The binder in this series covered a mostly helical surface of a Streptomycetaceae chorismate mutase, together with an adjoining arginine-bearing loop.

Target sequence: MLLGPEPRGTTPQETPNMSTDTGTETLISTARERIDALDEQIIALVQERMGVSAEIQRTRIESGGRRVHLSREMEVLNHYSDALGKPGTALAMTLLELCRGRV

Starting design, an 87-residue minibinder: SERETRQALRDAVGRFRAGPSRATARELFAGIARVGREMDADDGQELHDKFTMMVNIVNAMDTPGEKKRIADYTYNAIVEFLDELAR

Backbone model:
């Protein structure tokens, strides 16, 4: 049994708790970038919704219809309320007001 | 008469805006239903059914700010609807 010094390995290779500080800052920065990107998408979708609503209103007016369709607006309010609760109802009211603002 | 029915709805939405509650919301939905009977029957029934959901939303509102927001929205939507009917 001449071989063998056992080894090892008394070198402390301890890296202190460095991964938490750098990793946390990177995770937060990346999450903020993801939020910013989502906000840009939300804004673009709202603008698209406004355009589609304007097309519908022009078509209704040109065919003698009404610009406001009350039952449709209530359906939208209910949909957002079911998905997002009371803040969703407030969001839907804002969206509908933005889309109705075309005269 | 048709004019009286529309005026009653305008009055009801004014009262709902001034004091949002289950009672004023129910009065408002009754007014919508009566105006809806002057319209195509399917549209009138749809308005009634959809507005019943609004009563539940109003009942869930707890703060003066929440109640004011829904009341202002509702008032503006109904007044514009009535103005278009008058055309």
């Amino acid at each position: 049994m001449l071989l063998g010094p056992e080894p090892r390995g008394t070198t402390p290779q301890e890296t202190p708790n460095m991964s938490t500080d750098t990793g946390t800052e990177t995770l937060i920065s990346t999450a903020r970038e993801r939020i910013d990107a989502l906000d840009e998408q939300i804004i673009a979708l709202v603008q698209e919704r406004m355009g589609v609503s304007a097309e519908i209103q022009r078509t209704r007016i040109e065919s003698g219809g009404r610009r406001v369709h009350l039952s449709r607006e209530m359906e939208v309010l209910n949909h957002y309320s079911d998905a997002l609760g009371k803040p969703g109802t407030a969001l839907a009211m804002t969206l509908l007001e933005l889309c109705r603002g075309r005269v | 008469s048709e004019r009286e029915t529309r005026q009653a709805l305008r009055d009801a939405v004014g009262r709902f805006r001034a004091g949002p509650s289950r009672a004023t919301a129910r009065e408002l939905f009754a007014g919508i239903a009566r105006v809806g009977r002057e319209m195509d029957a399917d549209d009138g029934q749809e308005l009634h059914d959809k507005f019943t959901m609004m009563v539940n939303i109003v009942n869930a509102m707890d703060t003066p700010g929440e109640k004011k927001r829904i009341a202002d929205y509702t008032y503006n939507a109904i007044v514009e609807f009535l103005d278009e009917l008058a055309r």

On the target, the loop ran from Gly65 to His69, and the helices presented Leu70, Met74, Leu77 and Met93 among charged residues such as Glu73, Lys86 and Glu97. All structures and binding outcomes here were computed, not measured. Each mutant was built on, and compared with, the best design so far, called the baseline; substitutions always refer to the binder.

## Mutant 1: R69Q/F81L

The takeaway for R69Q/F81L was that predicted binding held steady. Both positions lay in binder helix 4, but neither this mutant nor the starting design could be placed reliably on the target. The starting design remained the baseline.

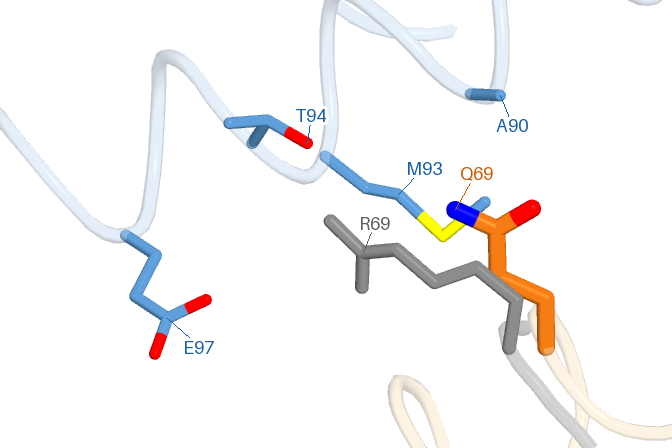
R69Q near target Ala90, Met93 and Thr94, with the old side chain gray, the new one orange and target residues blue. In every panel, a dashed line is a polar contact in that particular model; the text goes by what most predictions agree on, which may be fewer bonds.

## Mutant 2: E80L/E84L

In this binder, E80L/E84L reduced predicted binding. Two helix 4 glutamates became hydrophobic, but without a trustworthy pose no contact could explain the decline.

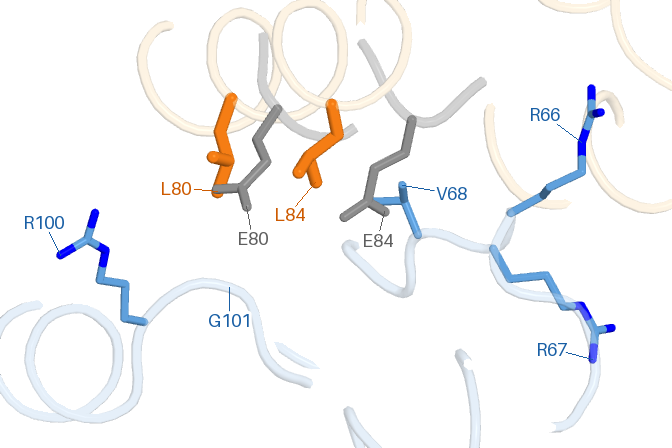
E80L/E84L beside target Arg66, Arg67, Val68 and Arg100.

## Mutant 3: L47S/E66L

With L47S/E66L applied, binding was predicted to weaken. Helix 3 lost a leucine and helix 4 gained one; the binder's placement stayed uncertain, and so did the cause.

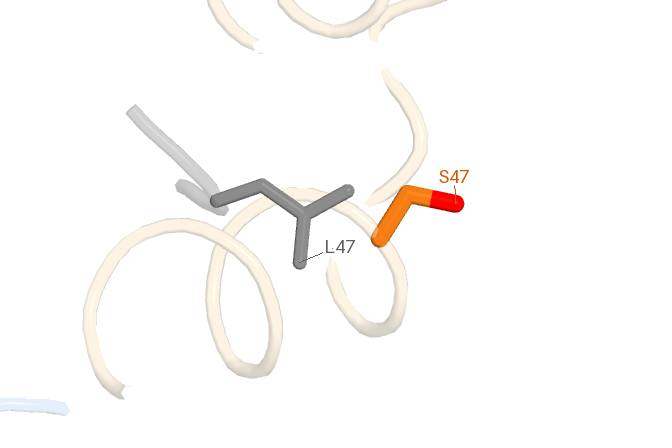
L47S, with the old binder laid onto the new pose and no target residue near enough to draw.

## Mutant 4: L47V/E84R

Against the target, L47V/E84R made for a worse predicted binder. It shortened a helix 3 side chain and reversed a helix 4 charge, again with no dependable interface to inspect.

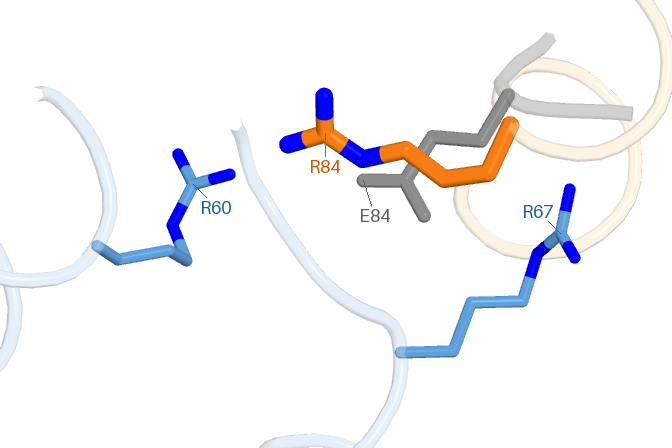
E84R near target Arg60 and Arg67, with the old binder laid onto the new pose.

## Mutant 5: I78Q/E80L

For I78Q/E80L, the upshot was that computed binding deteriorated. One helix 4 position turned polar and another hydrophobic, and the docking remained unresolved. The starting design was still the baseline.

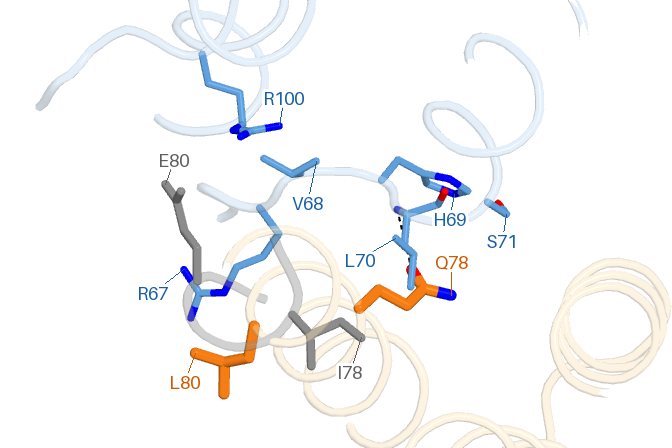
I78Q/E80L with target Arg67 through Ser71 and Arg100.

## Mutant 6: K50F/R69Q

In this binder, K50F/R69Q greatly boosted predicted binding. A well-defined pose emerged, with Phe50 of binder helix 3 resting against target Leu70 and Met74. Binder Gln69 lay against target Ala90 and hydrogen-bonded to its backbone.

An aromatic ring plausibly suited that hydrophobic patch better than a lysine, whose charge is costly to bury. R69Q had made no difference alongside F81L, which pointed toward Phe50 or the combination, though K50F was not tested alone. This mutant became the baseline.

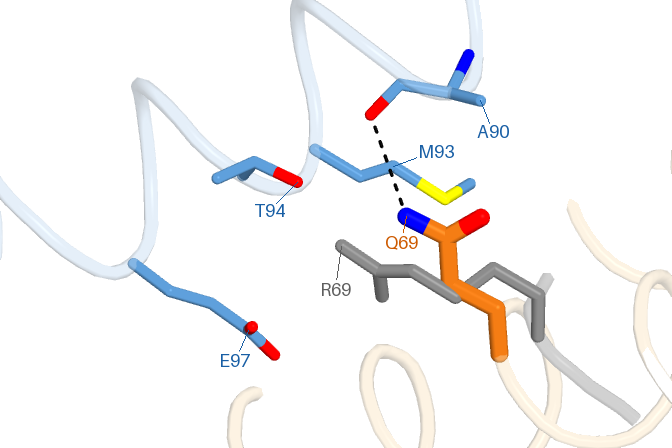
R69Q among target Ala90, Met93, Thr94 and Glu97.

## Mutant 7: F81L/E84D

With F81L/E84D applied, modelled binding was essentially maintained. Binder Phe81 had leaned on target Val68 and Leu70, whereas the leucine only grazed Leu70. The shorter binder Asp84 still met target Arg66 but lost the glutamate's hydrogen bonds to the Arg67 and Val68 backbone. These losses apparently cost little or were offset, and the baseline stood.

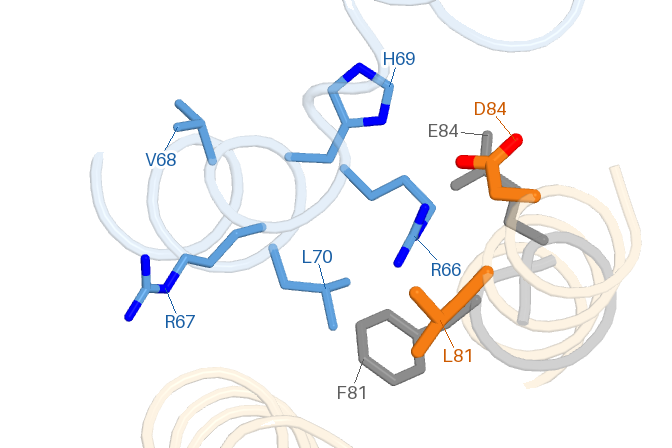
F81L/E84D along target Arg66 through Leu70.

## Mutant 8: I70A/F81L

I70A/F81L made for a better predicted binder. In helix 4, binder Ala70 kept the isoleucine's contact with target Met93, while binder residue 81 moved from target Val68 and Leu70 to Arg66. Target Met93 traded binder Met54 and Ile57 for Gln69, and binder Met61 reached target Thr89.

The smaller side chains may have let the helices settle differently. F81L had appeared in two neutral pairs, hinting at a role for Ala70 without isolating it. Both substitutions were carried forward.

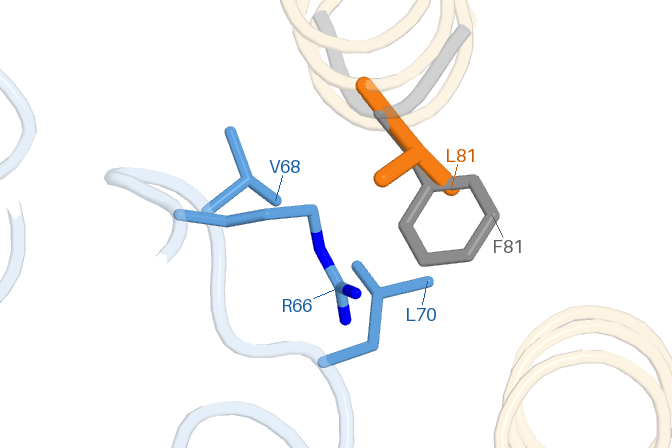
F81L beside target Arg66, Val68 and Leu70.

## Mutant 9: D43A/Y73Q

The result for D43A/Y73Q was that predicted binding deteriorated. Binder Tyr73, in helix 4, had hydrogen-bonded to target Glu73 and nestled among Leu77, Met93, Leu96 and Glu97; glutamine retained only Met93. In helix 3, binder Ala43 gave up the aspartate's salt bridge to target Arg66. Losing the ring's broad coverage was a likely cause, although the two effects could not be separated.

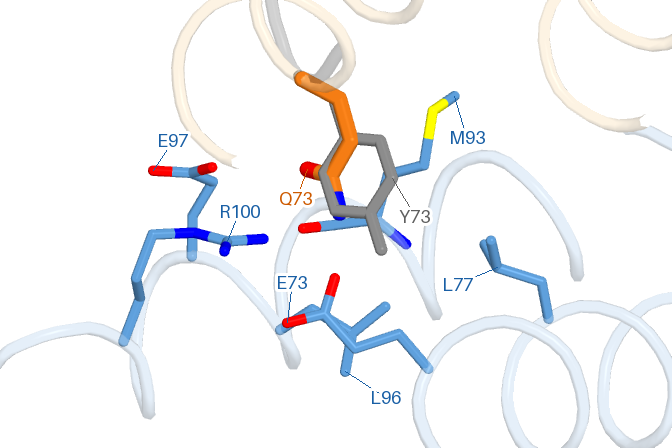
Y73Q among target Glu73, Leu77, Met93, Leu96 and Glu97.

## Mutant 10: M61W/Q69V

In this binder, M61W/Q69V sharply reduced computed binding. In a binder loop, Trp61 spread over target Lys86, Thr89, Ala90 and Met93, where methionine had met only Thr89. Binder Val69, however, could not reproduce the glutamine's hydrogen bonds to target Thr94 and the Ala90 backbone, and binder Ala60 lost its backbone hydrogen bond to target Lys86. The extra packing seemingly could not replace these polar anchors.

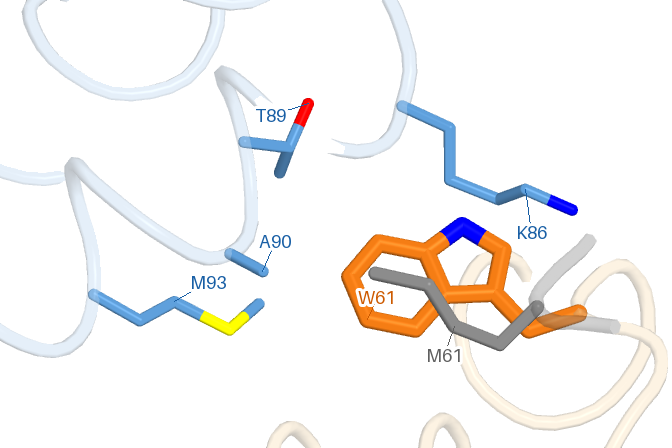
M61W with target Lys86, Thr89, Ala90 and Met93.

## Mutant 11: I57L/Q69R

With I57L/Q69R applied, binding was expected to fall. Binder Leu57, in helix 3, touched target Thr89 as isoleucine had. Binder Arg69 kept a hydrogen bond to target Thr94 but lost the one to the Ala90 backbone, along with the packing against Ala90 and Met93. This suggested that glutamine's length fitted the site better.

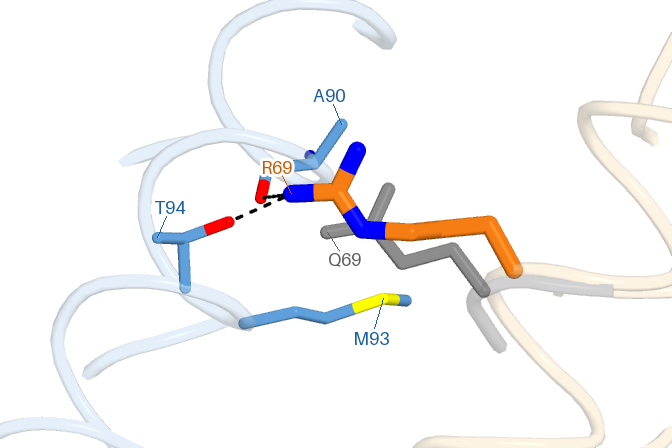
Q69R near target Ala90, Met93 and Thr94.

## Mutant 12: D49P/M61W

Against the target, D49P/M61W made for a poorer binder in the prediction. Binder residue 49 still contacted target Met74, and Trp61 again covered more surface than methionine, but binder Glu46 lost its salt bridge to target Arg66. Proline lacks a backbone amide hydrogen and may have disturbed helix 3. The tryptophan, now in two unfavorable pairs, was also suspect.

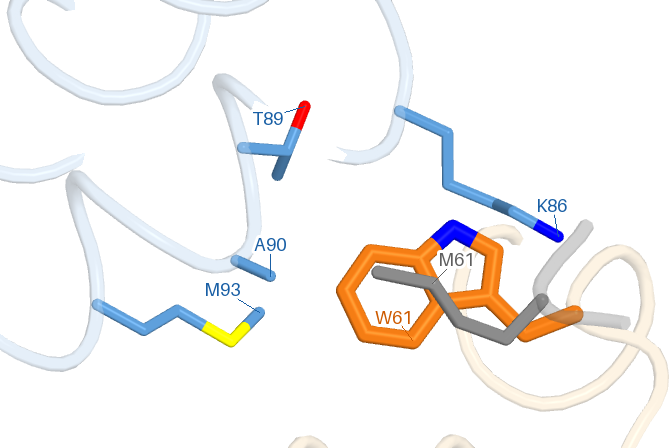
M61W against target Lys86, Thr89, Ala90 and Met93.

## Mutant 13: E46N/Y73R

The takeaway for E46N/Y73R was a steep drop in predicted binding. The binder could no longer be placed with confidence. Its Glu46, in helix 3, had paired with target Arg66 and engaged Leu70 and Ser71. Asparagine removed that charge, while arginine put a charge where binder Tyr73 had covered largely hydrophobic surface. Either could have undone the interface.

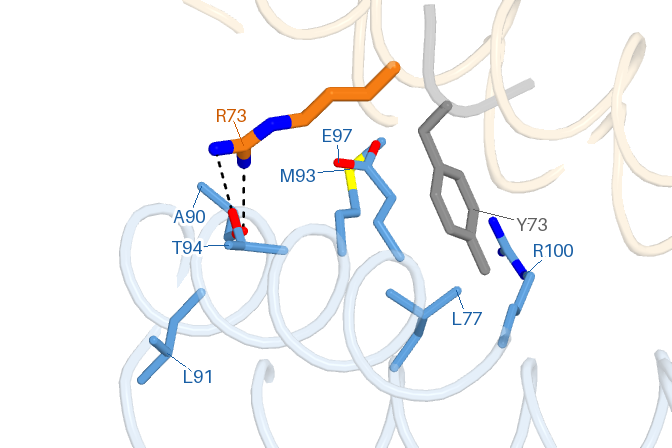
Y73R with target Leu77, Met93, Glu97 and Arg100.

## Mutant 14: F50D/I57R

In this binder, F50D/I57R cut modelled binding severely. Binder Asp50 kept contact with target Leu70 but lost Met74, which binder Asp49 also let go. Binder residue 57 left target Thr89 for Leu77 and a hydrogen bond to Asn78. A carboxylate on the hydrophobic patch was probably costly, consistent with the earlier lysine there, though the arginine may have contributed.

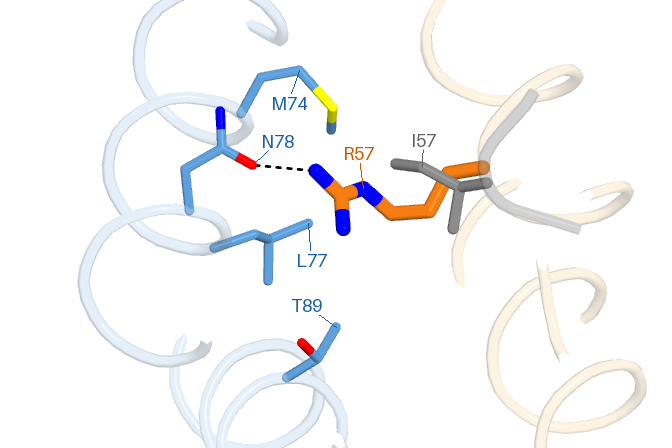
I57R near target Met74, Leu77, Asn78 and Thr89, with the old binder laid onto the new pose.

## Mutant 15: D43I/E80A

With D43I/E80A applied, predicted binding was enhanced. Binder Ile43 lay against target Arg66 in place of the salt bridge, and binder Ala80, like the glutamate before it, only brushed target Val68 and Arg100. Binder Leu81 gained target Leu70, and binder Glu46 shifted its hydrogen bonding from target Ser71 to the Leu70 backbone.

Arginine's aliphatic stem can accept a hydrophobic partner, which may explain why the charge at binder position 43 was dispensable. Neither substitution was isolated, and both entered the baseline.

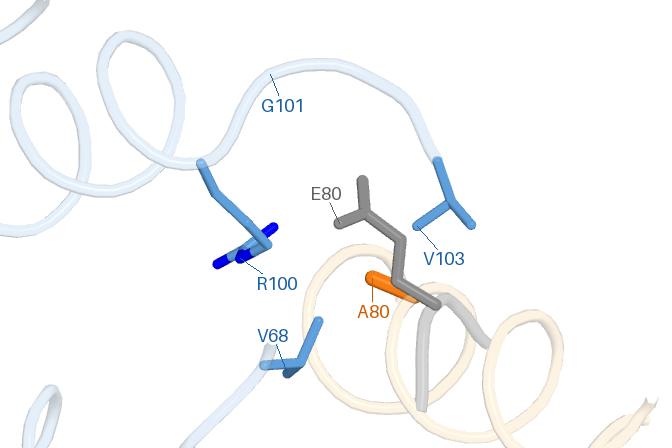
E80A near target Val68, Arg100, Gly101 and Val103.

## Mutant 16: M54Q/E84D

M54Q/E84D left the binder about unchanged in predicted affinity. Binder residue 54, in helix 3, only skimmed target Leu77 before and after. This time binder Asp84 preserved the hydrogen bonds to the backbone of target Arg67 and Val68, so either acid seemed able to serve. The pair was not kept.

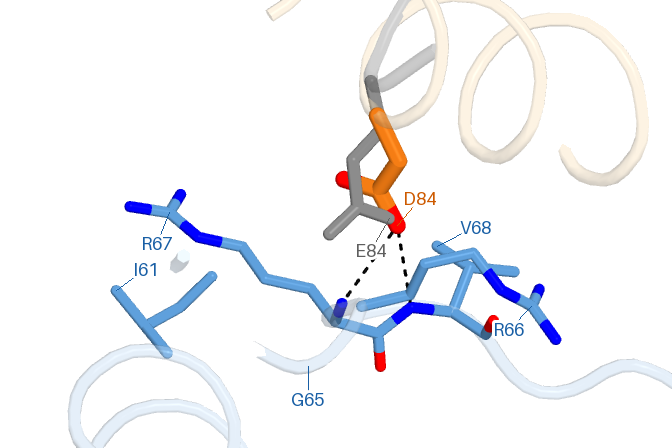
E84D beside target Ile61 and Gly65 through Val68.

## What the predictions favored

The best design was mutant 15, which carried D43I/K50F/R69Q/I70A/E80A/F81L and was predicted to bind far better than the start, with a confidently modelled interface.

Its sequence: SERETRQALRDAVGRFRAGPSRATARELFAGIARVGREMDADIGQELHDFFTMMVNIVNAMDTPGEKKQAADYTYNAIVALLDELAR

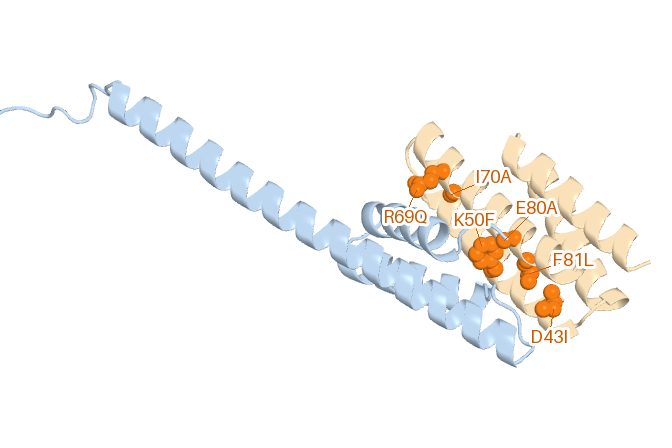
The final complex, with the target pale blue, the binder pale orange and side chains that differ from the start as orange spheres.

Binder helices 3 and 4 carried the interface. At its centre, the predictions favored aromatic and hydrophobic side chains: Phe50 on target Leu70 and Met74, Met53 on target Met74 and Leu77, and Tyr73 across target Leu77, Met93 and Leu96. At one end they favored Gln69 bonding to target Ala90 and Thr94, a small Ala70 beside target Met93, Ile57 on target Thr89, and Asp62 paired with target Lys86. Around the target's Arg66 loop, they favored acids at binder positions 46 and 84, with aliphatic residues at 43 and 81 and a small one at 80.

The predictions disfavored charge at binder position 50, replacing Tyr73 or Glu46, valine or arginine at 69, arginine at 57, tryptophan at 61, and proline in helix 3. Because every substitution came in a pair, each single-position preference remained an inference.